Engineer: What surface of the target does the binder cover?

Analyst: An exposed strand, its flanking loops and a neighbouring helix on a PD-(D/E)XK nuclease family protein from Bradyrhizobium. The structures and binding outcomes here are all computed, and none is measured.

Engineer: The target sequence is: ARAVLGYLARNADGWSEQEQAALVDQVLGLIADPRFAAVFAPGSRAEVSIVGRLERPGQPKALVSGQIDRLVVTPTDVLIVDFKTNHAPPRTAAEAPRGYVRQLALYRAVLARLYPQLPVRAALLWTETTEIMEISASALDAALA

The starting design, a 69-residue minibinder, is: NSSAKEPLKDPILIADGKDKDGYNVFSLYYTDDNGVRRELILRLKGITIDDIDIDELSLDTVKALEALN

A model of the two together, with the target as the first chain:
């Protein structure tokens, strides 16, 4: 719960006390929303730092280093969620910024090596509209091609 | 053992926060020479994930990092 606040506060540096209180209320609403139950389920981890190398045939090794906003590992799948505070966010996954999709694709590729028996799914959570946008495996694969 | 100096295969490092004694705890995953996935738990004093060069990690370098505690 508090890790979502930590992420959003880092992007809200310099905000007034009223703006911070409004953010807290928004975050609490997101956590309670049944649409996001999987994102905040028990065992969900916040701000997970990960480092690994991506090795693909015929390509140079790529360093993947970053902090995943939410990582959810269940017996059936792995879910990566990054929170984005963009104003007027895209309505469809095809319109998502290519850099955001590529970052998720890199995280997914590394986590697939850690959890080879589980599908790794990735999503963007748009905080302005409180919408979750899953990025398809084919789009994630295409972002690394 | 000669393989202890070789870079770990397919390494992934995940920061697990601090333990009760203030050590930074990491889960290090790699593939051994037999293709088996291994996990090492690292407890490192004052060393963060940004201080670790994953390309330098071998079993010997892991021991050296722990010796700095």
């Amino acid at each position: 719960a508090r890790a979502v606040l930590g992420y959003l506060a880092r992007n809200a540096d310099g905000w007034s006390e009223q703006e911070q209180a409004a953010l807290v209320d928004q975050v609490l609403g997101l956590i309670a929303d049944p649409r996001f139950a999987a994102v905040f389920a028990p065992g969900s981890r916040a701000e997970v730092s990960i480092v690994g190398r991506l090795e693909r045939p015929g390509q140079p090794k790529a360093l993947v280093s970053g902090q995943i906003d939410r990582l959810v590992v269940t017996p059936t799948d792995v879910l990566i969620v990054d929170f984005k505070t963009n104003h007027a966010p895209p309505r469809t996954a095809a319109e998502a910024p290519r850099g955001y999709v590529r970052q998720l694709a890199l995280y997914r590729a590394v986590l697939a090596r850690l959890y080879p028996q589980l599908p790794v799914r990735a999503a963007l959570l748009w905080t302005e509209t409180t919408e979750i946008m899953e990025i398809s495996a084919s789009a994630l694969d295409a972002a690394l091609a | 053992n000669s393989s202890a100096k070789e870079p770990l295969k397919d390494p992934i490092l995940i920061a697990d926060g601090k333990d009760k004694d203030g050590y930074n705890v990491f889960s290090l995953y790699y593939t051994d020479d037999n293709g088996v996935r291994r996990e090492l738990i690292l407890r490192l004093k004052g060393i963060t994930i940004d201080d670790i060069d994953i390309d330098e990690l071998s079993l010997d370098t892991v021991k050296a990092l722990e010796a700095l505690n």

How do they meet?

Analyst: The binder's first strand pairs with the target's S49 and V51, backbone to backbone. Hydrophobic side chains cover the target's I50, V51, V110 and L114, while aspartates reach its R45, R53 and R113. Each mutant is compared with the baseline, the best design so far.

Engineer: Gain, loss or no change from A to E at position 15?

Analyst: No change is predicted, so the baseline stays. This first-strand residue hydrogen-bonds to the target's S49 through its backbone, which glutamate does equally well.

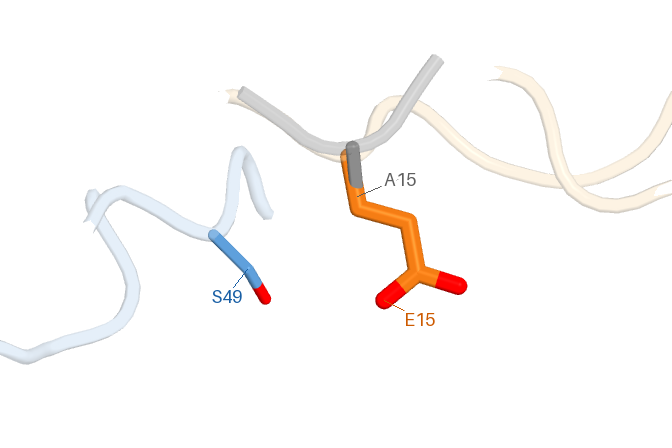
A to E at position 15 near the target's S49, with the old side chain gray, the new one orange and target residues blue. In every panel, a dashed line is a polar contact in that particular model; a bond that most other predictions lack is treated as absent in the text.

Engineer: Is the binder predicted to bind better with I to A at position 54?

Analyst: No, worse. The loop isoleucine rests against the target's V51, and the alanine mutant has no reliable placement. A methyl group is probably too small to cover that valine.

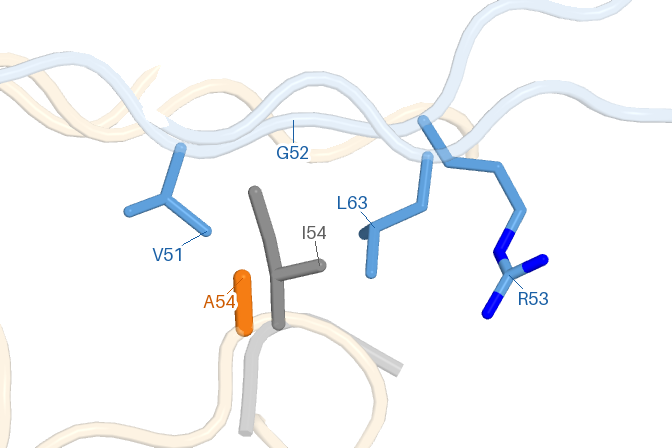
I to A at position 54, with the target's V51, G52, R53 and L63.

Engineer: Does predicted affinity fall with D to A at position 10, I to D at 12, I to F at 54 and D to W at 55?

Analyst: Yes, sharply, and the binding arrangement becomes uncertain. The mutant removes the aspartates that pair with the target's R113 and R53, and puts a charge where I12 meets its I50, V110 and L114. Any of the substitutions could contribute.

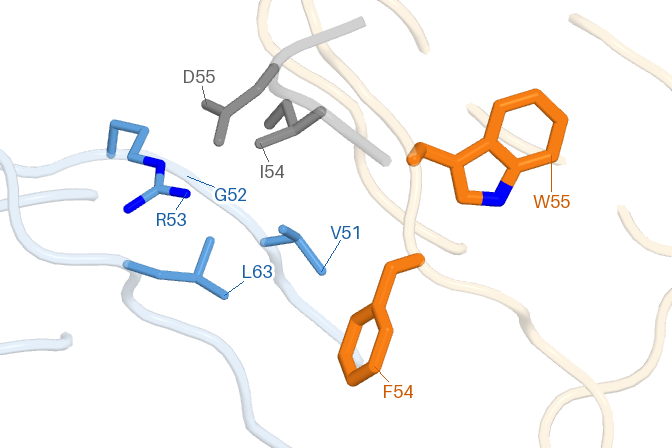
I to F at position 54 and D to W at 55, overlaid on the baseline's pose by the target's V51, R53 and L63.

Engineer: Tighter or looser after Y to L at position 29?

Analyst: Looser, by prediction, with no dependable docking. The second-strand tyrosine lies against the target's L114. Leucine is hydrophobic too, so the ring's reach or flat shape may matter.

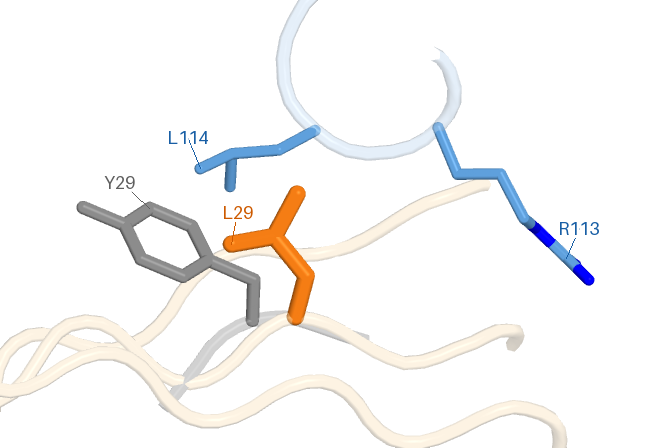
Y to L at position 29, with the target's R113 and L114.

Engineer: Is it beneficial to combine I to K at position 12, L to M at 13, D to E at 16 and I to E at 54?

Analyst: No, it is predicted to be very detrimental, and the pose is unresolved. Charges replace isoleucines that cover the target's I50 and V51, a plausible cost. The substitutions also touch L13, which pairs with the target strand, and D16, which reaches its R45, so blame cannot be assigned.

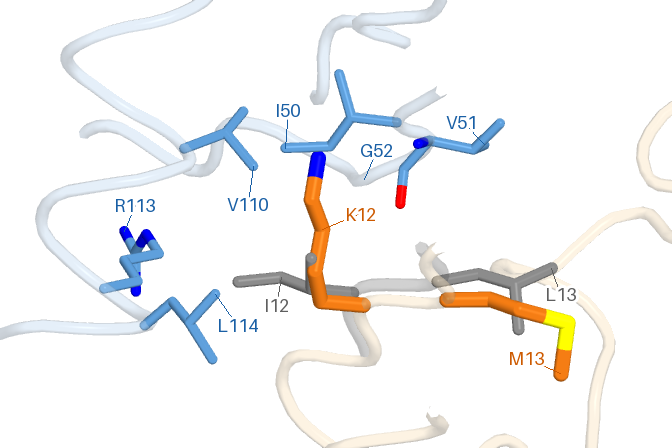
I to K at position 12 and L to M at 13, overlaid on the baseline's pose by the target's I50, V51, V110 and L114.

Engineer: Gain, loss or no change from I to Y at position 12?

Analyst: A predicted loss, without a trustworthy placement. I12 fits among the target's I50, V110, R113 and L114, where a long ring with a polar tip may be awkward.

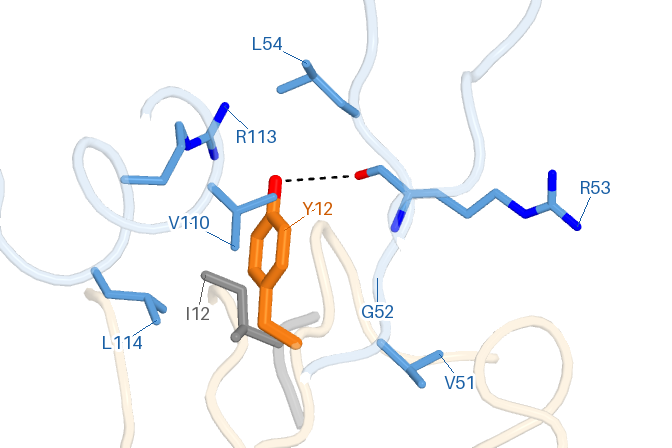
I to Y at position 12, with the target's V51, V110, R113 and L114.

Engineer: Is modelled binding better with I to V at position 12, L to K at 13, A to K at 15 and I to V at 54?

Analyst: No, worse, and the new contacts are uncertain. The valines shorten hydrophobic anchors, while the lysines add positive charge to the pairing strand near an arginine-rich target surface. Either could hurt. The starting design remains the baseline.

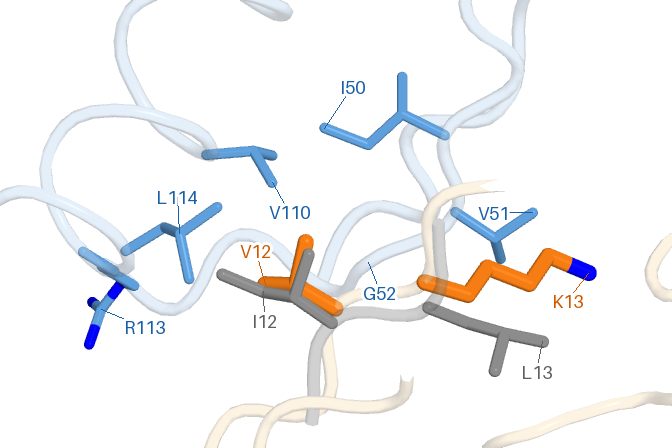
I to V at position 12 and L to K at 13, overlaid on the baseline's pose by the target's I50, V51, V110 and L114.

Engineer: Does I to T at position 54 reduce predicted affinity?

Analyst: No, it seems steady, and the baseline is unchanged. Threonine still touches the target's V51. It branches next to the backbone like isoleucine, which may preserve support that alanine cannot give.

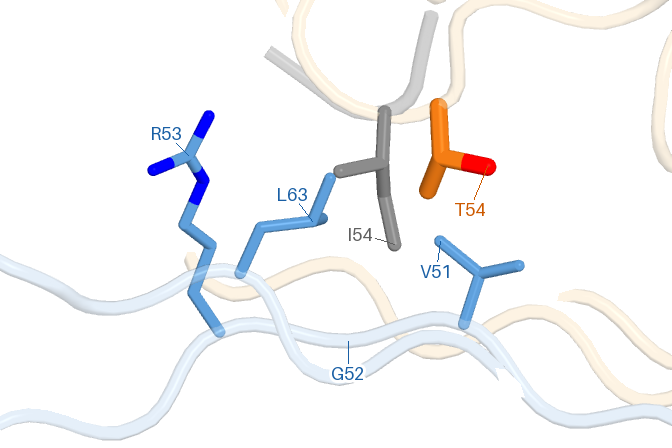
I to T at position 54, with the target's V51, G52, R53 and L63.

Engineer: Tighter or looser after R to Q at position 37?

Analyst: Tighter in the prediction, making this the new baseline. The third-strand arginine leans on the target's P116, whereas glutamine hydrogen-bonds to its R113. The backbones of binder D10 and P11 also gain hydrogen bonds to the target's R113 and R53. Removing a positive charge near R113 probably helps.

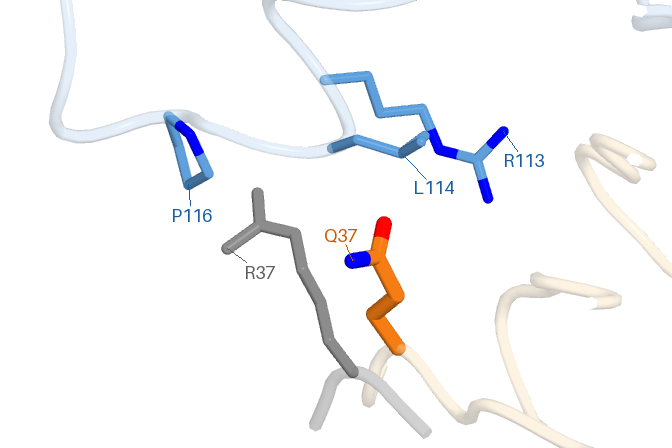
R to Q at position 37, with the target's R113, L114 and P116.

Engineer: Is T to W at position 31 beneficial for engaging the target?

Analyst: Yes, it is predicted to be, and it carries forward. The second-strand threonine only grazes the target's R113, while tryptophan lies against it. A broad aromatic ring suits arginine's long chain and flat, charged head, which likely explains the gain. Binder Q37 now bonds to the backbone of target L114 and binder D10 pairs with target K61, although P11 loses its backbone bond.

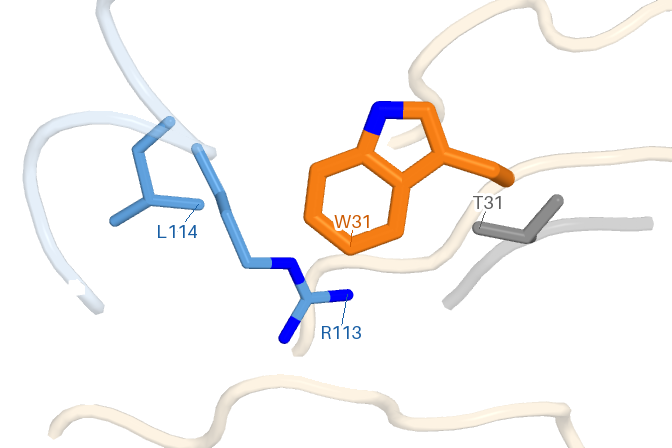
T to W at position 31, with the target's R113 and L114.

Engineer: Gain, loss or no change from I to E at position 54?

Analyst: A computed loss. In this baseline, isoleucine contacts the target's V51, G52 and L63. Glutamate keeps V51 and adds a salt bridge to the target's R53, but apparently that does not repay putting a charge against a largely nonpolar patch.

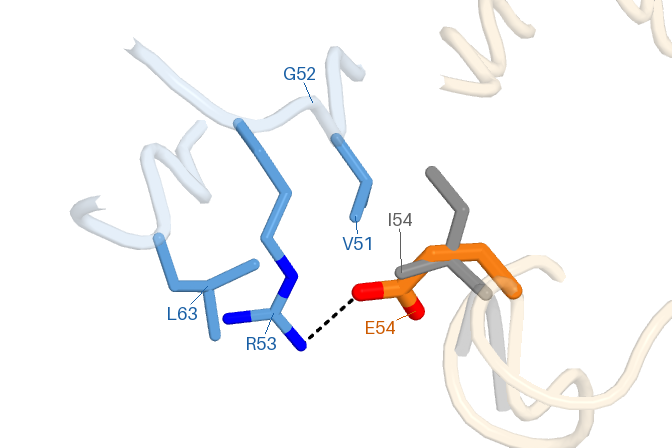
I to E at position 54, with the target's V51, G52, R53 and L63.

Engineer: Is predicted binding better with D to T at position 10, A to F at 15, D to R at 16 and D to N at 55?

Analyst: No, far worse. Salt bridges to the target's K61, R45 and R53 disappear. T10 and N55 still make hydrogen bonds and F15 keeps the strand pairing, but R16 faces the like charge of target R45. Lost charge complementarity is a likely cause, though no substitution is isolated.

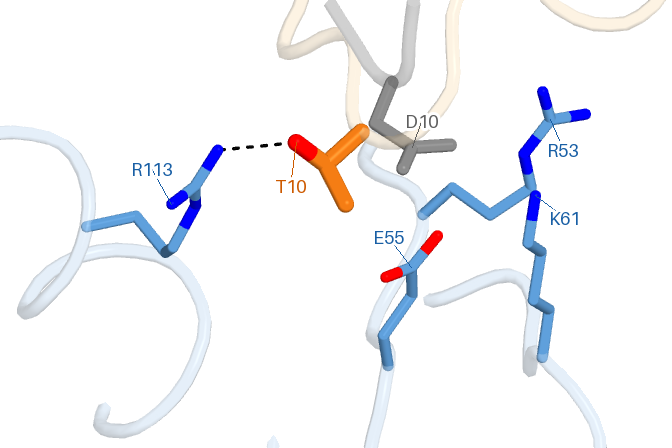
D to T at position 10, with the target's R53, E55, K61 and R113.

Engineer: Does D to E at position 50 reduce predicted affinity?

Analyst: No, it seems steady, so the baseline stays. Neither acid in this binder loop makes lasting contact with the target.

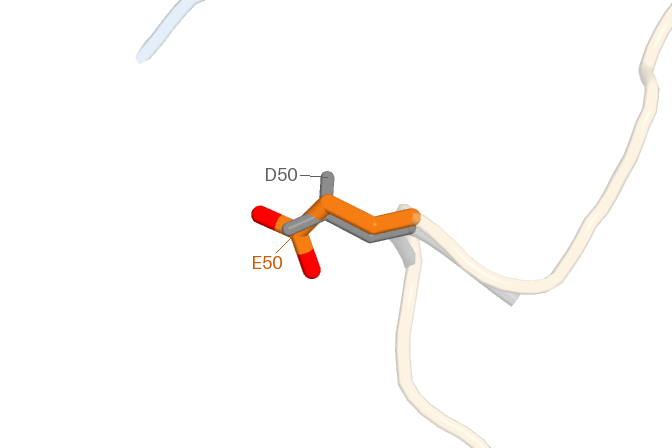
D to E at position 50, with no target residue near enough to draw.

Engineer: Tighter or looser after A to S at position 15?

Analyst: Neither, really, in the prediction, and it is not adopted. Like alanine and glutamate, serine holds the target's S49 through the backbone, so the side chain seems to matter little.

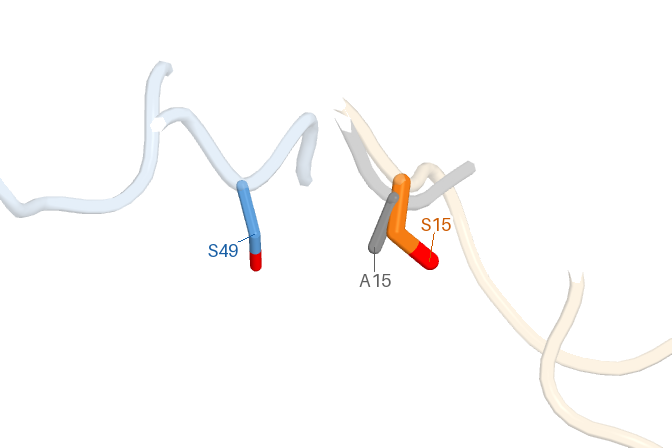
A to S at position 15, with the target's S49.

Engineer: Is it beneficial to combine D to Y at position 10, I to L at 14, A to S at 15 and D to E at 50?

Analyst: Yes, predicted binding improves, and all four enter the baseline. The loop aspartate at 10 pairs with the target's K61 but sits near its negative E55. Tyrosine gives up that salt bridge, spreads across the target's R53, E55 and K61, and hydrogen-bonds to E55. Binder L14 reaches target V48 as well as I50, while binder I12 loses touch with I50. Since S15 and E50 each make little difference alone, Y10, L14 or both probably account for the gain.

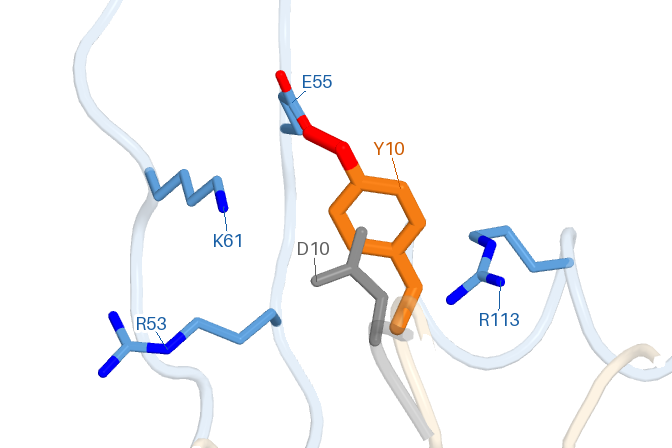
D to Y at position 10, with the target's R53, E55, K61 and R113.

Engineer: Gain, loss or no change from D to R at position 55?

Analyst: A large predicted loss. The loop aspartate forms a salt bridge with the target's R53. Arginine still touches R53, but presumably turns attraction into repulsion.

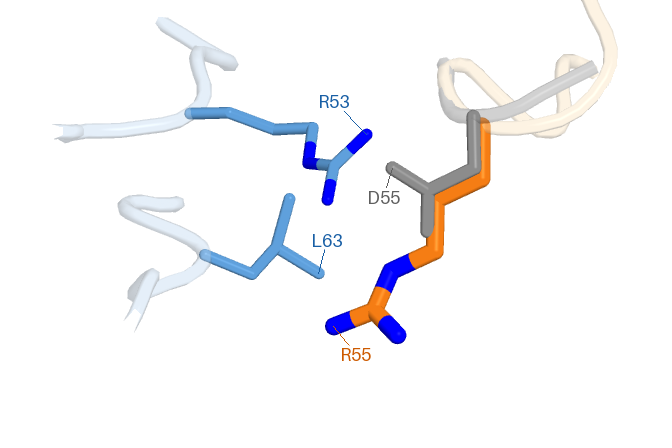
D to R at position 55, with the target's R53 and L63.

Engineer: Is modelled binding better with D to V at position 16?

Analyst: No, much worse. D16, just past the first strand, pairs with the target's R45, while valine finds no stable partner. No like charge is introduced, which suggests the salt bridge itself is valuable.

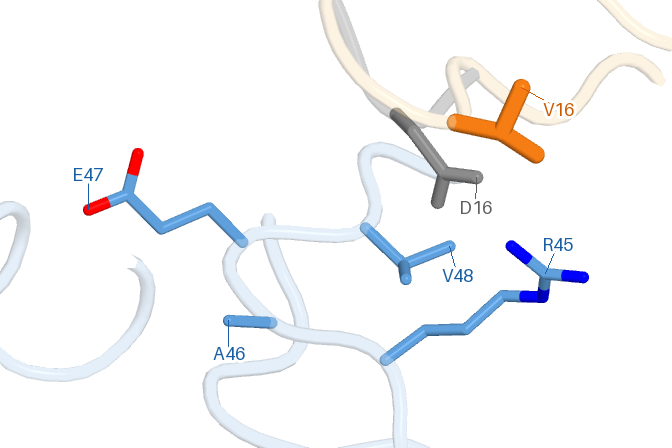
D to V at position 16, with the target's R45, A46, E47 and V48.

Engineer: Which design is best overall?

Analyst: The one carrying Y10, L14, S15, W31, Q37 and E50. It is predicted to bind far better than the start, with a confidently modelled interface.

Its sequence is: NSSAKEPLKYPILLSDGKDKDGYNVFSLYYWDDNGVQRELILRLKGITIEDIDIDELSLDTVKALEALN

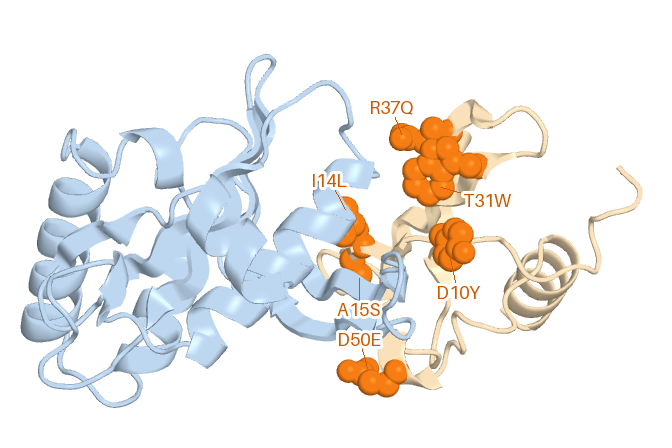
The final complex, with the target pale blue, the binder pale orange and side chains that differ from the start as orange spheres.

Engineer: What does this target want from a binder?

Analyst: The predictions favor backbone pairing from binder positions 13 and 15 to the target's V51 and S49, with freedom in the side chain at 15. Around that, they favor aliphatic residues at 12 against target V110, at 14 against V48 and I50, and at 49 and 54 against V51, with threonine tolerated at 54. They also favor aromatic rings at 29 on target L114 and at 31 on R113, a neutral hydrogen-bonding residue at 37, and possibly tyrosine at 10. Aspartates at 16 and 55 suit the target's R45 and R53. The changes to avoid are removing or reversing those negative charges, alanine or glutamate at 54, tyrosine at 12 and leucine at 29.